# Shaping a nanobody against RusA

Our target is the crossover junction endodeoxyribonuclease RusA: MVKIILDAEIPLSPPSVNTYWRANGNRRFITPKGVKFKKDMGYWVKPVMSDKRLKCELTLHFATKRKADIDNFTKAIFDSLVQNGLCVDDEQFDELHIKRGEVIKGGLIKIRVIEI

We start from this nanobody: EVQLVESGGGLVQPGGSLRLSCAASGFTDDYYTMSWVRQAPGKGLEWIGRIDSDGDTNYNPSLKSLVTISRDNSKNTLYLQMNSLRAEDTATYYCARRDEYDPSTAYWGQGTTVTVSS

Predicted starting complex, target first:
Amino acid sequence: MVKIILDAEIPLSPPSVNTYWRANGNRRFITPKGVKFKKDMGYWVKPVMSDKRLKCELTLHFATKRKADIDNFTKAIFDSLVQNGLCVDDEQFDELHIKRGEVIKGGLIKIRVIEI
Amino acid sequence: EVQLVESGGGLVQPGGSLRLSCAASGFTDDYYTMSWVRQAPGKGLEWIGRIDSDGDTNYNPSLKSLVTISRDNSKNTLYLQMNSLRAEDTATYYCARRDEYDPSTAYWGQGTTVTVSS
């Protein structure tokens, strides 16, 4: 039996590694844009605290036709899921299916997380 | 060597209040998130909420009116204030600490048990 714990079309622009974190010397920290993304994701994430193995299906709709490696955005998304209580640890993700969608003004993250 | 130690659990009557503590030691990071999670007997984990390095909090909507998360940086201590306790709040309460840059590395305390009973 498949149990879906997140199934949403989230109207947020996917954050890149370069906009989510910054370096200060040897130390990295989350940027104001990264903090806002994490908090905004919280409106869409039910804090179910799954401890099961997980599959993530992800379609990234960028706001512009900028060059972007789609895997540069998965860490910020997984971090936000963990920090908003969807699951215990991002090592629970055994499968990731990710694809680029068409450009949508404002961006869109289509995400489905399934207990497997 | 890093360590998180929860305390303040115990027996409390319905309607009562309780403040749990989570003492942190050995950590050198400045940018971290602290959270509270609970587990009732025979049940799964329930996320209570978090406090970020800038002091902003985020709560499980079903618990928001009953709990307050705070911290005292001078004591390296995280707090969970719980009010109007009910039997269903009986659980083991855990604190967790995650680096804001790399939250895949988490440290957990041993838990403190709260029993709400007449």

Every structure and outcome I describe comes from computation, and none from experiment.

## CDR3 and neighbouring CDR1

Let's begin with Y101F, numbering sequentially along each chain. The binder's Tyr101 lies against the target's Trp21 and Arg28 and hydrogen-bonds to both. As a result of the swap, predicted affinity is gained. Phe101 gives up those bonds but also reaches target Phe29 and Ile30, suggesting that this patch prefers a nonpolar ring. This becomes the current lead.

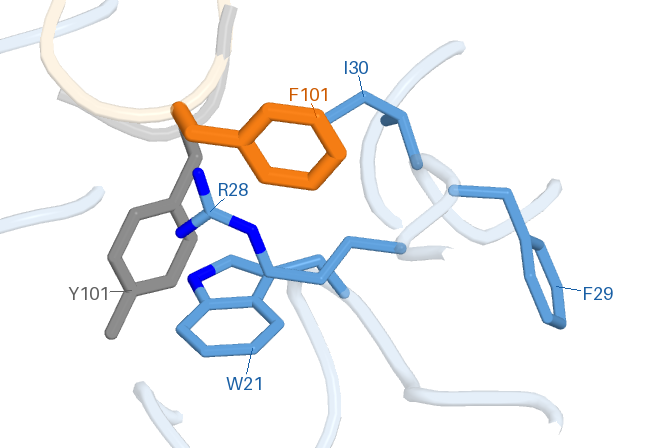
Y101F beside target Trp21, Arg28, Phe29 and Ile30, with the old side chain gray, the new one orange and the target's residues blue. Dashes in these pictures mark polar contacts in a single prediction; a bond that most other predictions lack is treated as absent in the text.

Now take D102E+A106Q. Asp102 only grazes target Lys75, and Ala106 has no lasting partner. One would expect this variant to bind more tightly than the current lead. Glu102 meets target Trp21, Gln106 hydrogen-bonds to the target's Val88 backbone, and binder Arg98 gains salt bridges with target Asp79 and Asp89. Longer reach may help, though we cannot credit either swap alone. We keep both.

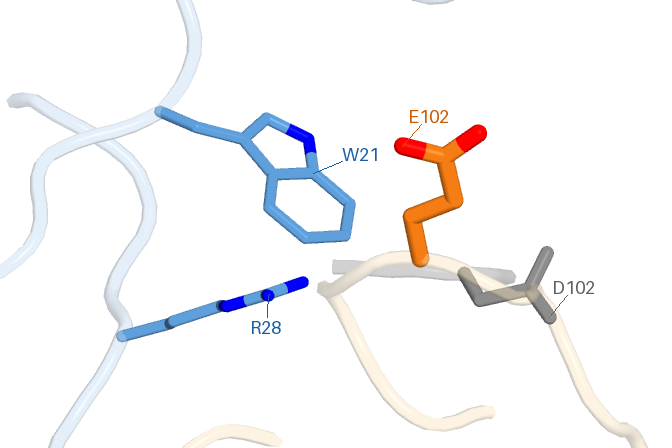
D102E near target Trp21 and Arg28, with the old binder laid onto the new pose.

Next comes T33Q+E100W. Thr33 hydrogen-bonds to target Gln83, while Glu100 touches target Ile30 and pairs with Lys38. If these swaps are introduced, binding is predicted to weaken. Trp100 spreads across target Trp21, Ile30, Lys38 and Gln83, but the salt bridge is gone, and Gln33 merely touches Gln83. Bulk seems a poor trade for polar bonds, so we keep neither.

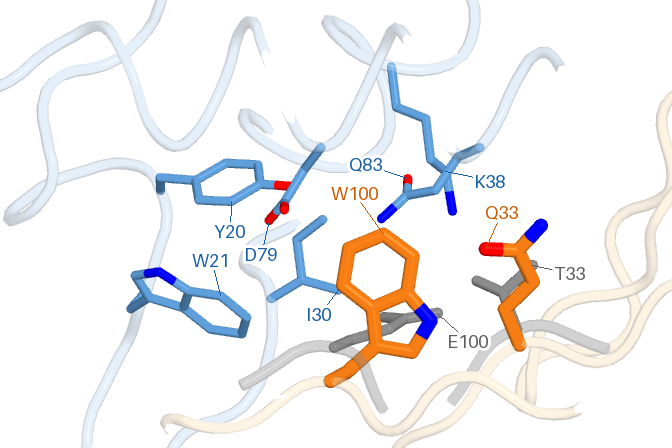
T33Q+E100W among target Trp21, Ile30, Lys38 and Gln83.

## CDR2 and the CDR1 edge

Consider R50A. Arg50 rests against target Gln83, hydrogen-bonding to its backbone and to neighbouring Asn84. The predicted consequence: greatly weakened binding. The complex cannot be modelled reliably, so I can only infer that those bonds help seat the binder. Arg50 stays.

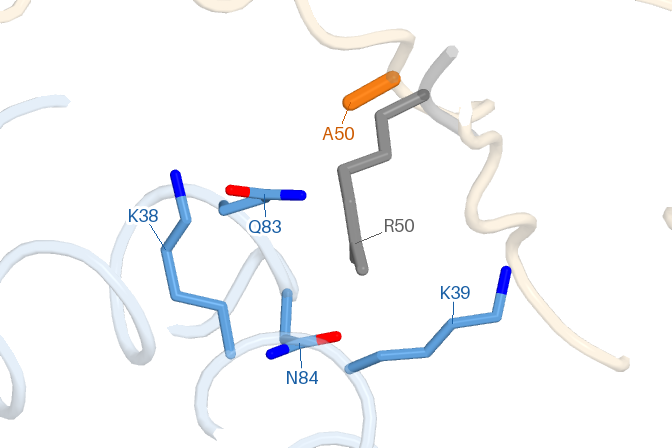
R50A with target Lys38, Lys39, Gln83 and Asn84.

With N58R, we replace an asparagine that hydrogen-bonds to target Asn84. Here the computed binding is stronger than that of the current lead. Arg58 leans on target Gly42 and bonds to the backbone there and at Val45. Arginine's reach suits exposed carbonyls, though that need not be the reason for the gain. We carry it forward.

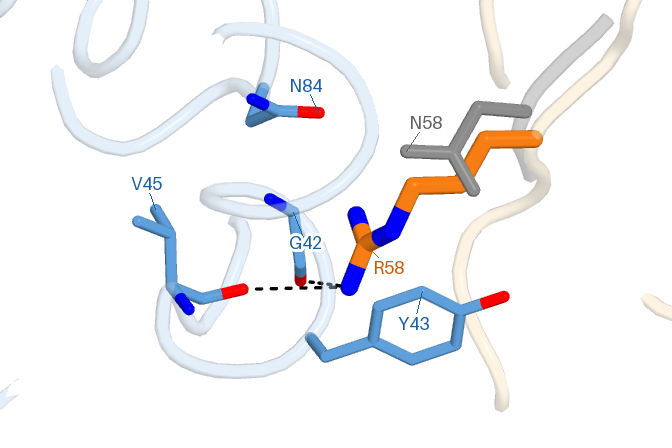
N58R with target Gly42, Tyr43, Val45 and Asn84.

Over in CDR1 we try Y31E, where Tyr31 lies against target Phe29. What this produces is essentially unaltered predicted binding. Glu31 touches the same ring, so the contact apparently needs no aromatic partner. The current lead stands.

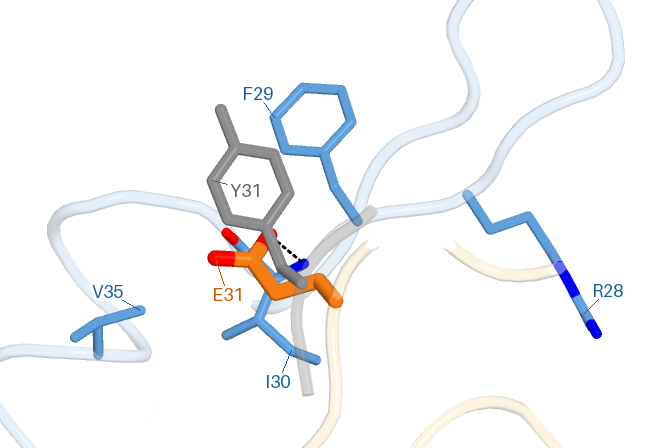
Y31E near target Arg28, Phe29 and Ile30.

How about R50T, replacing the arginine that holds target Gln83 and Asn84? As a result of this swap, much predicted affinity is lost. Thr50 keeps the bond to the Gln83 backbone but misses Asn84, and binder Arg58 lets go of the target's Gly42 backbone. Threonine is probably too short, and we set it aside.

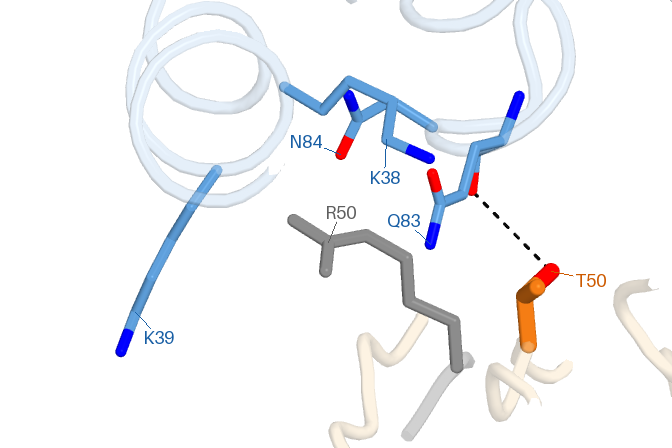
R50T with target Lys38, Lys39, Gln83 and Asn84.

## The CDR3 tip and its surroundings

F101Y+Q106A restores two starting residues. Phe101 covers target Trp21 and Arg28 through Ile30, and Gln106 holds the target's Val88 backbone. One would expect this variant to bind far more weakly. Tyr101 regains its hydrogen bond to Arg28 but leaves Phe29 and Ile30, Ala106 finds no stable partner, and binder Arg98 loses its bridge to target Asp79. Either swap may contribute, and neither is kept.

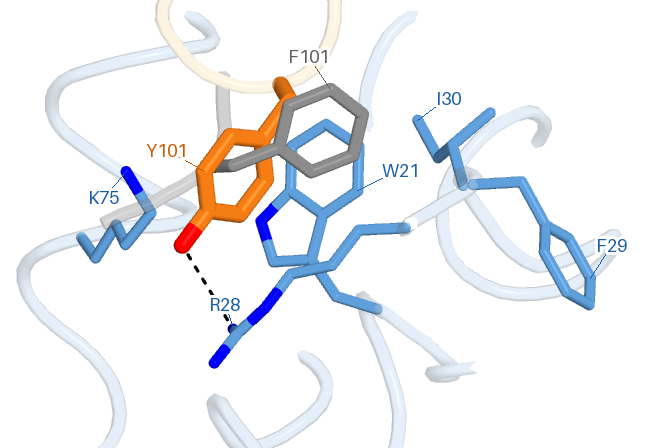
F101Y with target Trp21, Arg28, Phe29, Ile30 and Lys75.

Now Y31E+D56W+E102M, whose old residues touch target Phe29, Lys39 and Trp21, respectively. If these are introduced, modelled binding improves. Those partners all remain, and Met102 adds target Val17 and Lys75. Flexible, nonpolar methionine plausibly suits that spot, while tryptophan can lie along a lysine's carbon chain. We cannot divide up the credit, and all three join the current lead.

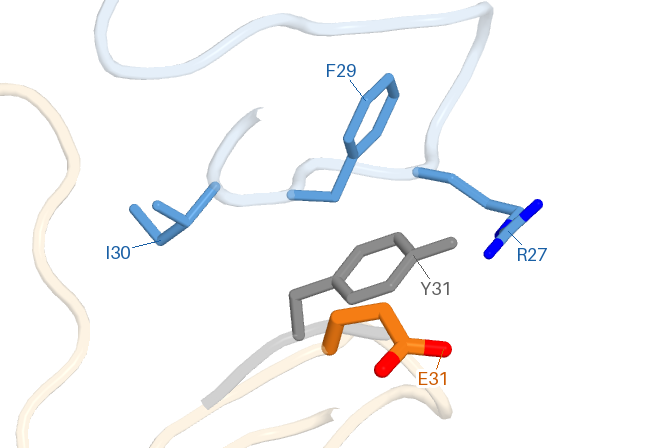
Y31E beside target Arg27, Phe29 and Ile30.

Let's take F101Y by itself. Phe101 still covers target Trp21 and Arg28 through Ile30, with its backbone bonded to target Lys75. The computed consequence: weakened binding. Tyr101 now touches only target Arg27 and Phe29, and its loop neighbours change their backbone bonds. The hydroxyl seems to push the loop into a poorer fit, so Phe101 stays.

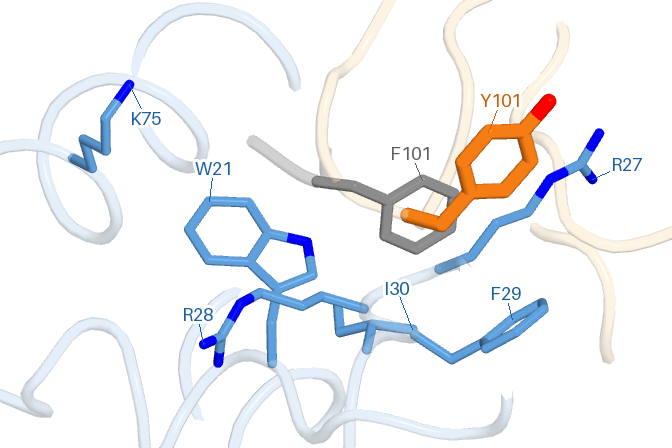
F101Y among target Trp21, Arg27, Arg28, Phe29 and Ile30.

## Around the target's Lys38 and Phe29

Our next variant is T33W+E100W. Thr33 now hydrogen-bonds to target Lys38, and Glu100 forms a salt bridge with that lysine while bonding to target Tyr20 and Gln83. This variant's predicted binding is far weaker than the current lead's. Both tryptophans touch Lys38, but those side-chain bonds vanish. Large rings probably crowd this polar site, and we drop both.

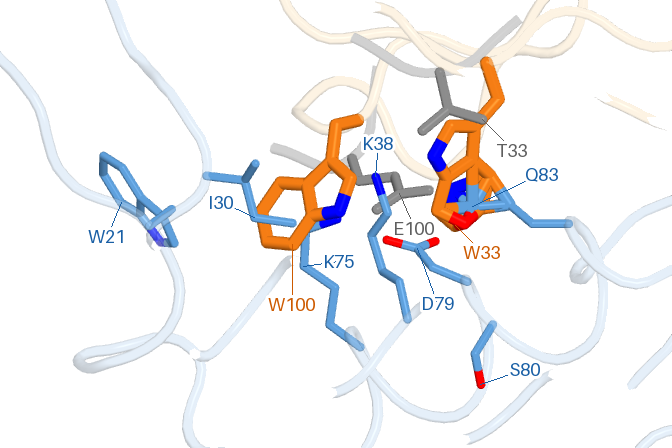
T33W+E100W with target Ile30, Lys38, Asp79 and Gln83.

T33D changes only the threonine, which sits against target Lys38 and Gln83. What it produces is much weaker predicted binding. Yet Asp33 gains a salt bridge to Lys38 and a hydrogen bond to Gln83, so its own contacts don't explain the result. Perhaps the added charge unsettles CDR3: binder Glu100 loses its bond to target Tyr20, and binder Arg98 its bridge to target Asp89. We keep threonine.

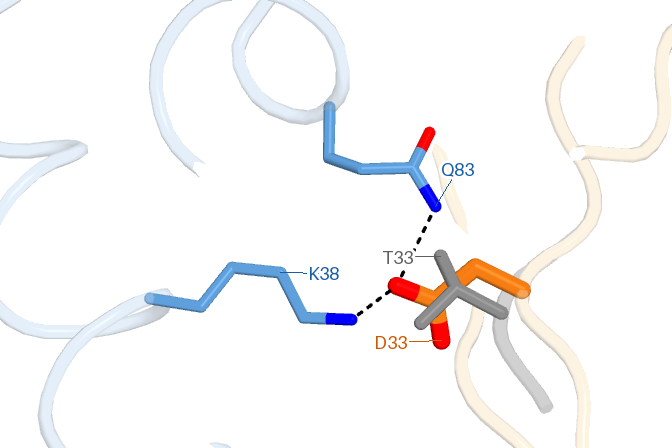
T33D with target Lys38 and Gln83.

Then comes E31D, shortening the side chain against target Phe29. As a result, predicted affinity is neither gained nor lost. Asp31 keeps that contact and adds a hydrogen bond to the target's Ile30 backbone, which may only repay the cost of shedding water. Glu31 remains.

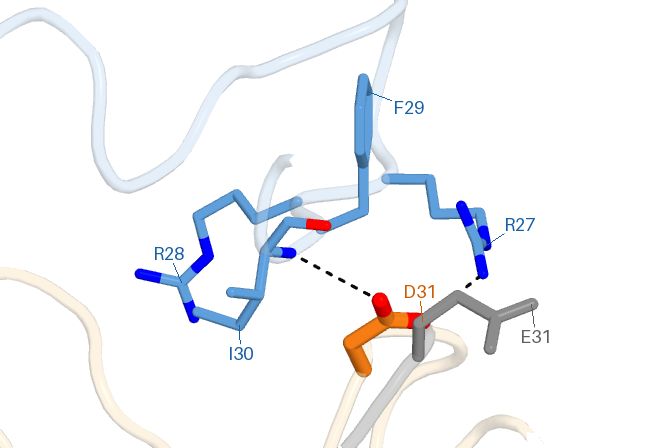
E31D near target Arg27, Arg28, Phe29 and Ile30.

## CDR2 along the target's helices

Turn to D52T+D54S. Asp52 just brushes target Val35, Lys38 and Lys39, while Asp54 forms a salt bridge with Lys39. One would expect this variant to bind much more weakly. Neither new residue holds on to the target, and binder Arg50 loses its packing against Lys38 and Gln83. Negative charge near these lysines likely matters, though we cannot separate the swaps. Both aspartates stay.

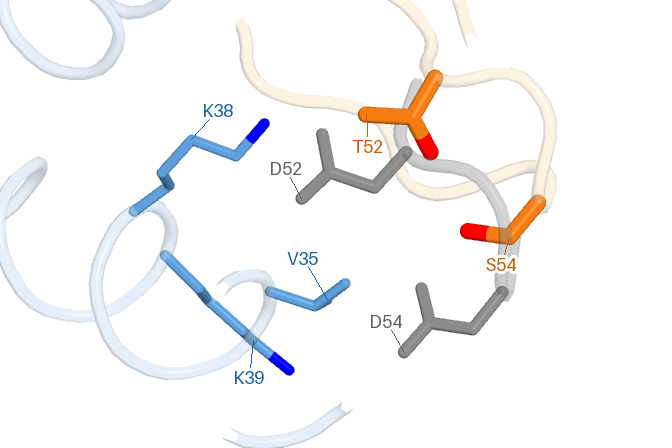
D52T+D54S with target Val35, Lys38 and Lys39.

R58S removes the arginine that bonds to the target's backbone at Gly42, Val45 and Asn84. If it is introduced, binding is predicted to stay about the same. Ser58 makes no persistent contact, so those bonds look dispensable, and contacts alone don't explain why arginine outdid asparagine. The current lead keeps Arg58.

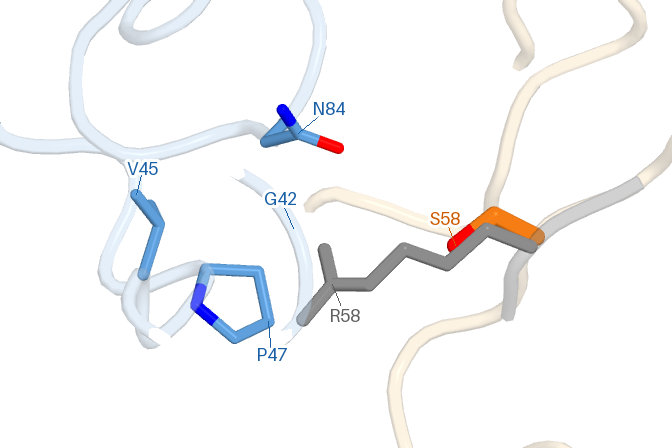
R58S with target Gly42, Val45, Pro47 and Asn84.

We revisit R50T, now that Arg50 touches target Lys38 as well as Gln83 and Asn84. The predicted consequence: sharply weakened binding. Thr50 retains only the Gln83 backbone bond, and the binder's framework Leu45 parts from target Met49 and Val88. This suggests that Arg50 supports the wider pose, and we retain it.

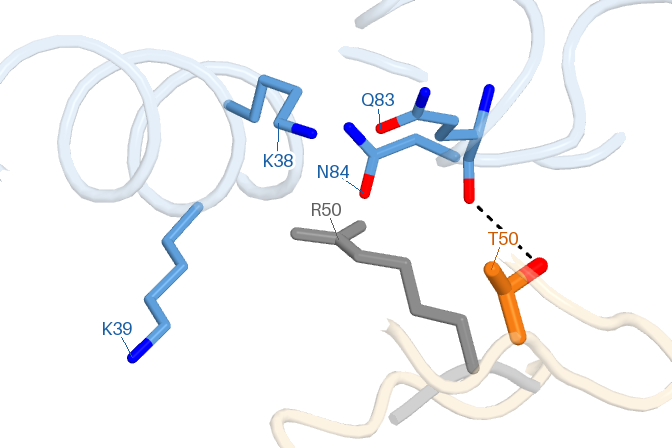
R50T beside target Lys38, Lys39, Gln83 and Asn84.

Now consider T33Q+W56E. Thr33 bonds to target Lys38, and Trp56 lies along target Lys39. For this variant, computed binding is far weaker than that of the current lead. Glu56 gains a salt bridge with Lys39, but Gln33 trades Lys38 for the target's Gln83 backbone, and binder Arg50 loses packing. Glutamine may crowd that site, although losing tryptophan could also matter. Neither swap is kept.

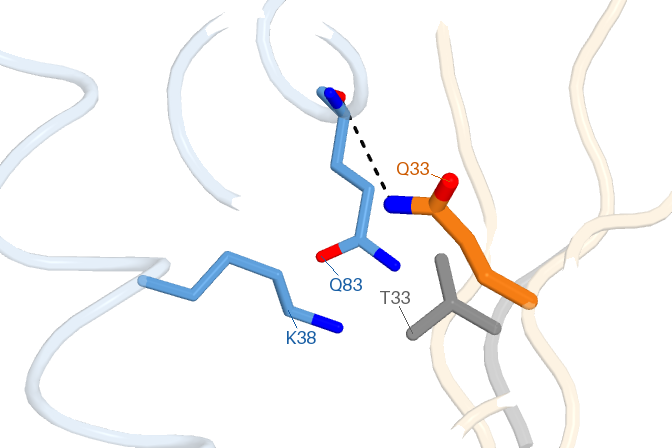
T33Q with target Lys38 and Gln83.

## The whole interface

Our best design carries Y31E+D56W+N58R+Y101F+D102M+A106Q. Its interface is modelled with confidence, and it is predicted to bind far better than the starting nanobody.

Here is its sequence: EVQLVESGGGLVQPGGSLRLSCAASGFTDDEYTMSWVRQAPGKGLEWIGRIDSDGWTRYNPSLKSLVTISRDNSKNTLYLQMNSLRAEDTATYYCARRDEFMPSTQYWGQGTTVTVSS

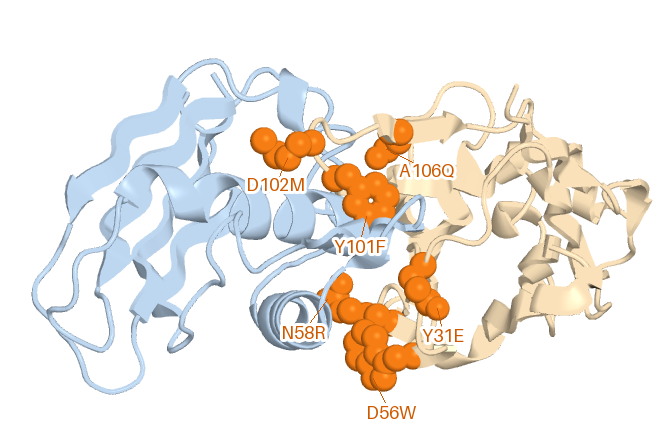
The final complex, with the target pale blue, the binder pale orange and side chains that differ from the start as orange spheres.

So what does RusA want from a binder? The predictions favor a long hydrogen-bond donor, Arg50, at target Gln83 and Asn84, and a nonpolar ring, Phe101, over target Trp21, Phe29 and Ile30. Facing the target's Lys38 and Lys39, they favor small, neutral Thr33 and, judging from combined swaps, acids at binder positions 52, 54 and 100.

The binder's Trp56, Met102 and Gln106 are favored as parts of combinations, while its positions 31 and 58 allow some choice. Binder Arg98 pairs with the target's aspartates, and the framework covers target Pro47 and Met49, though no swap tests these. The predictions argue against shortening Arg50, adding a hydroxyl to Phe101, enlarging or charging Thr33, and assuming that an extra salt bridge must help.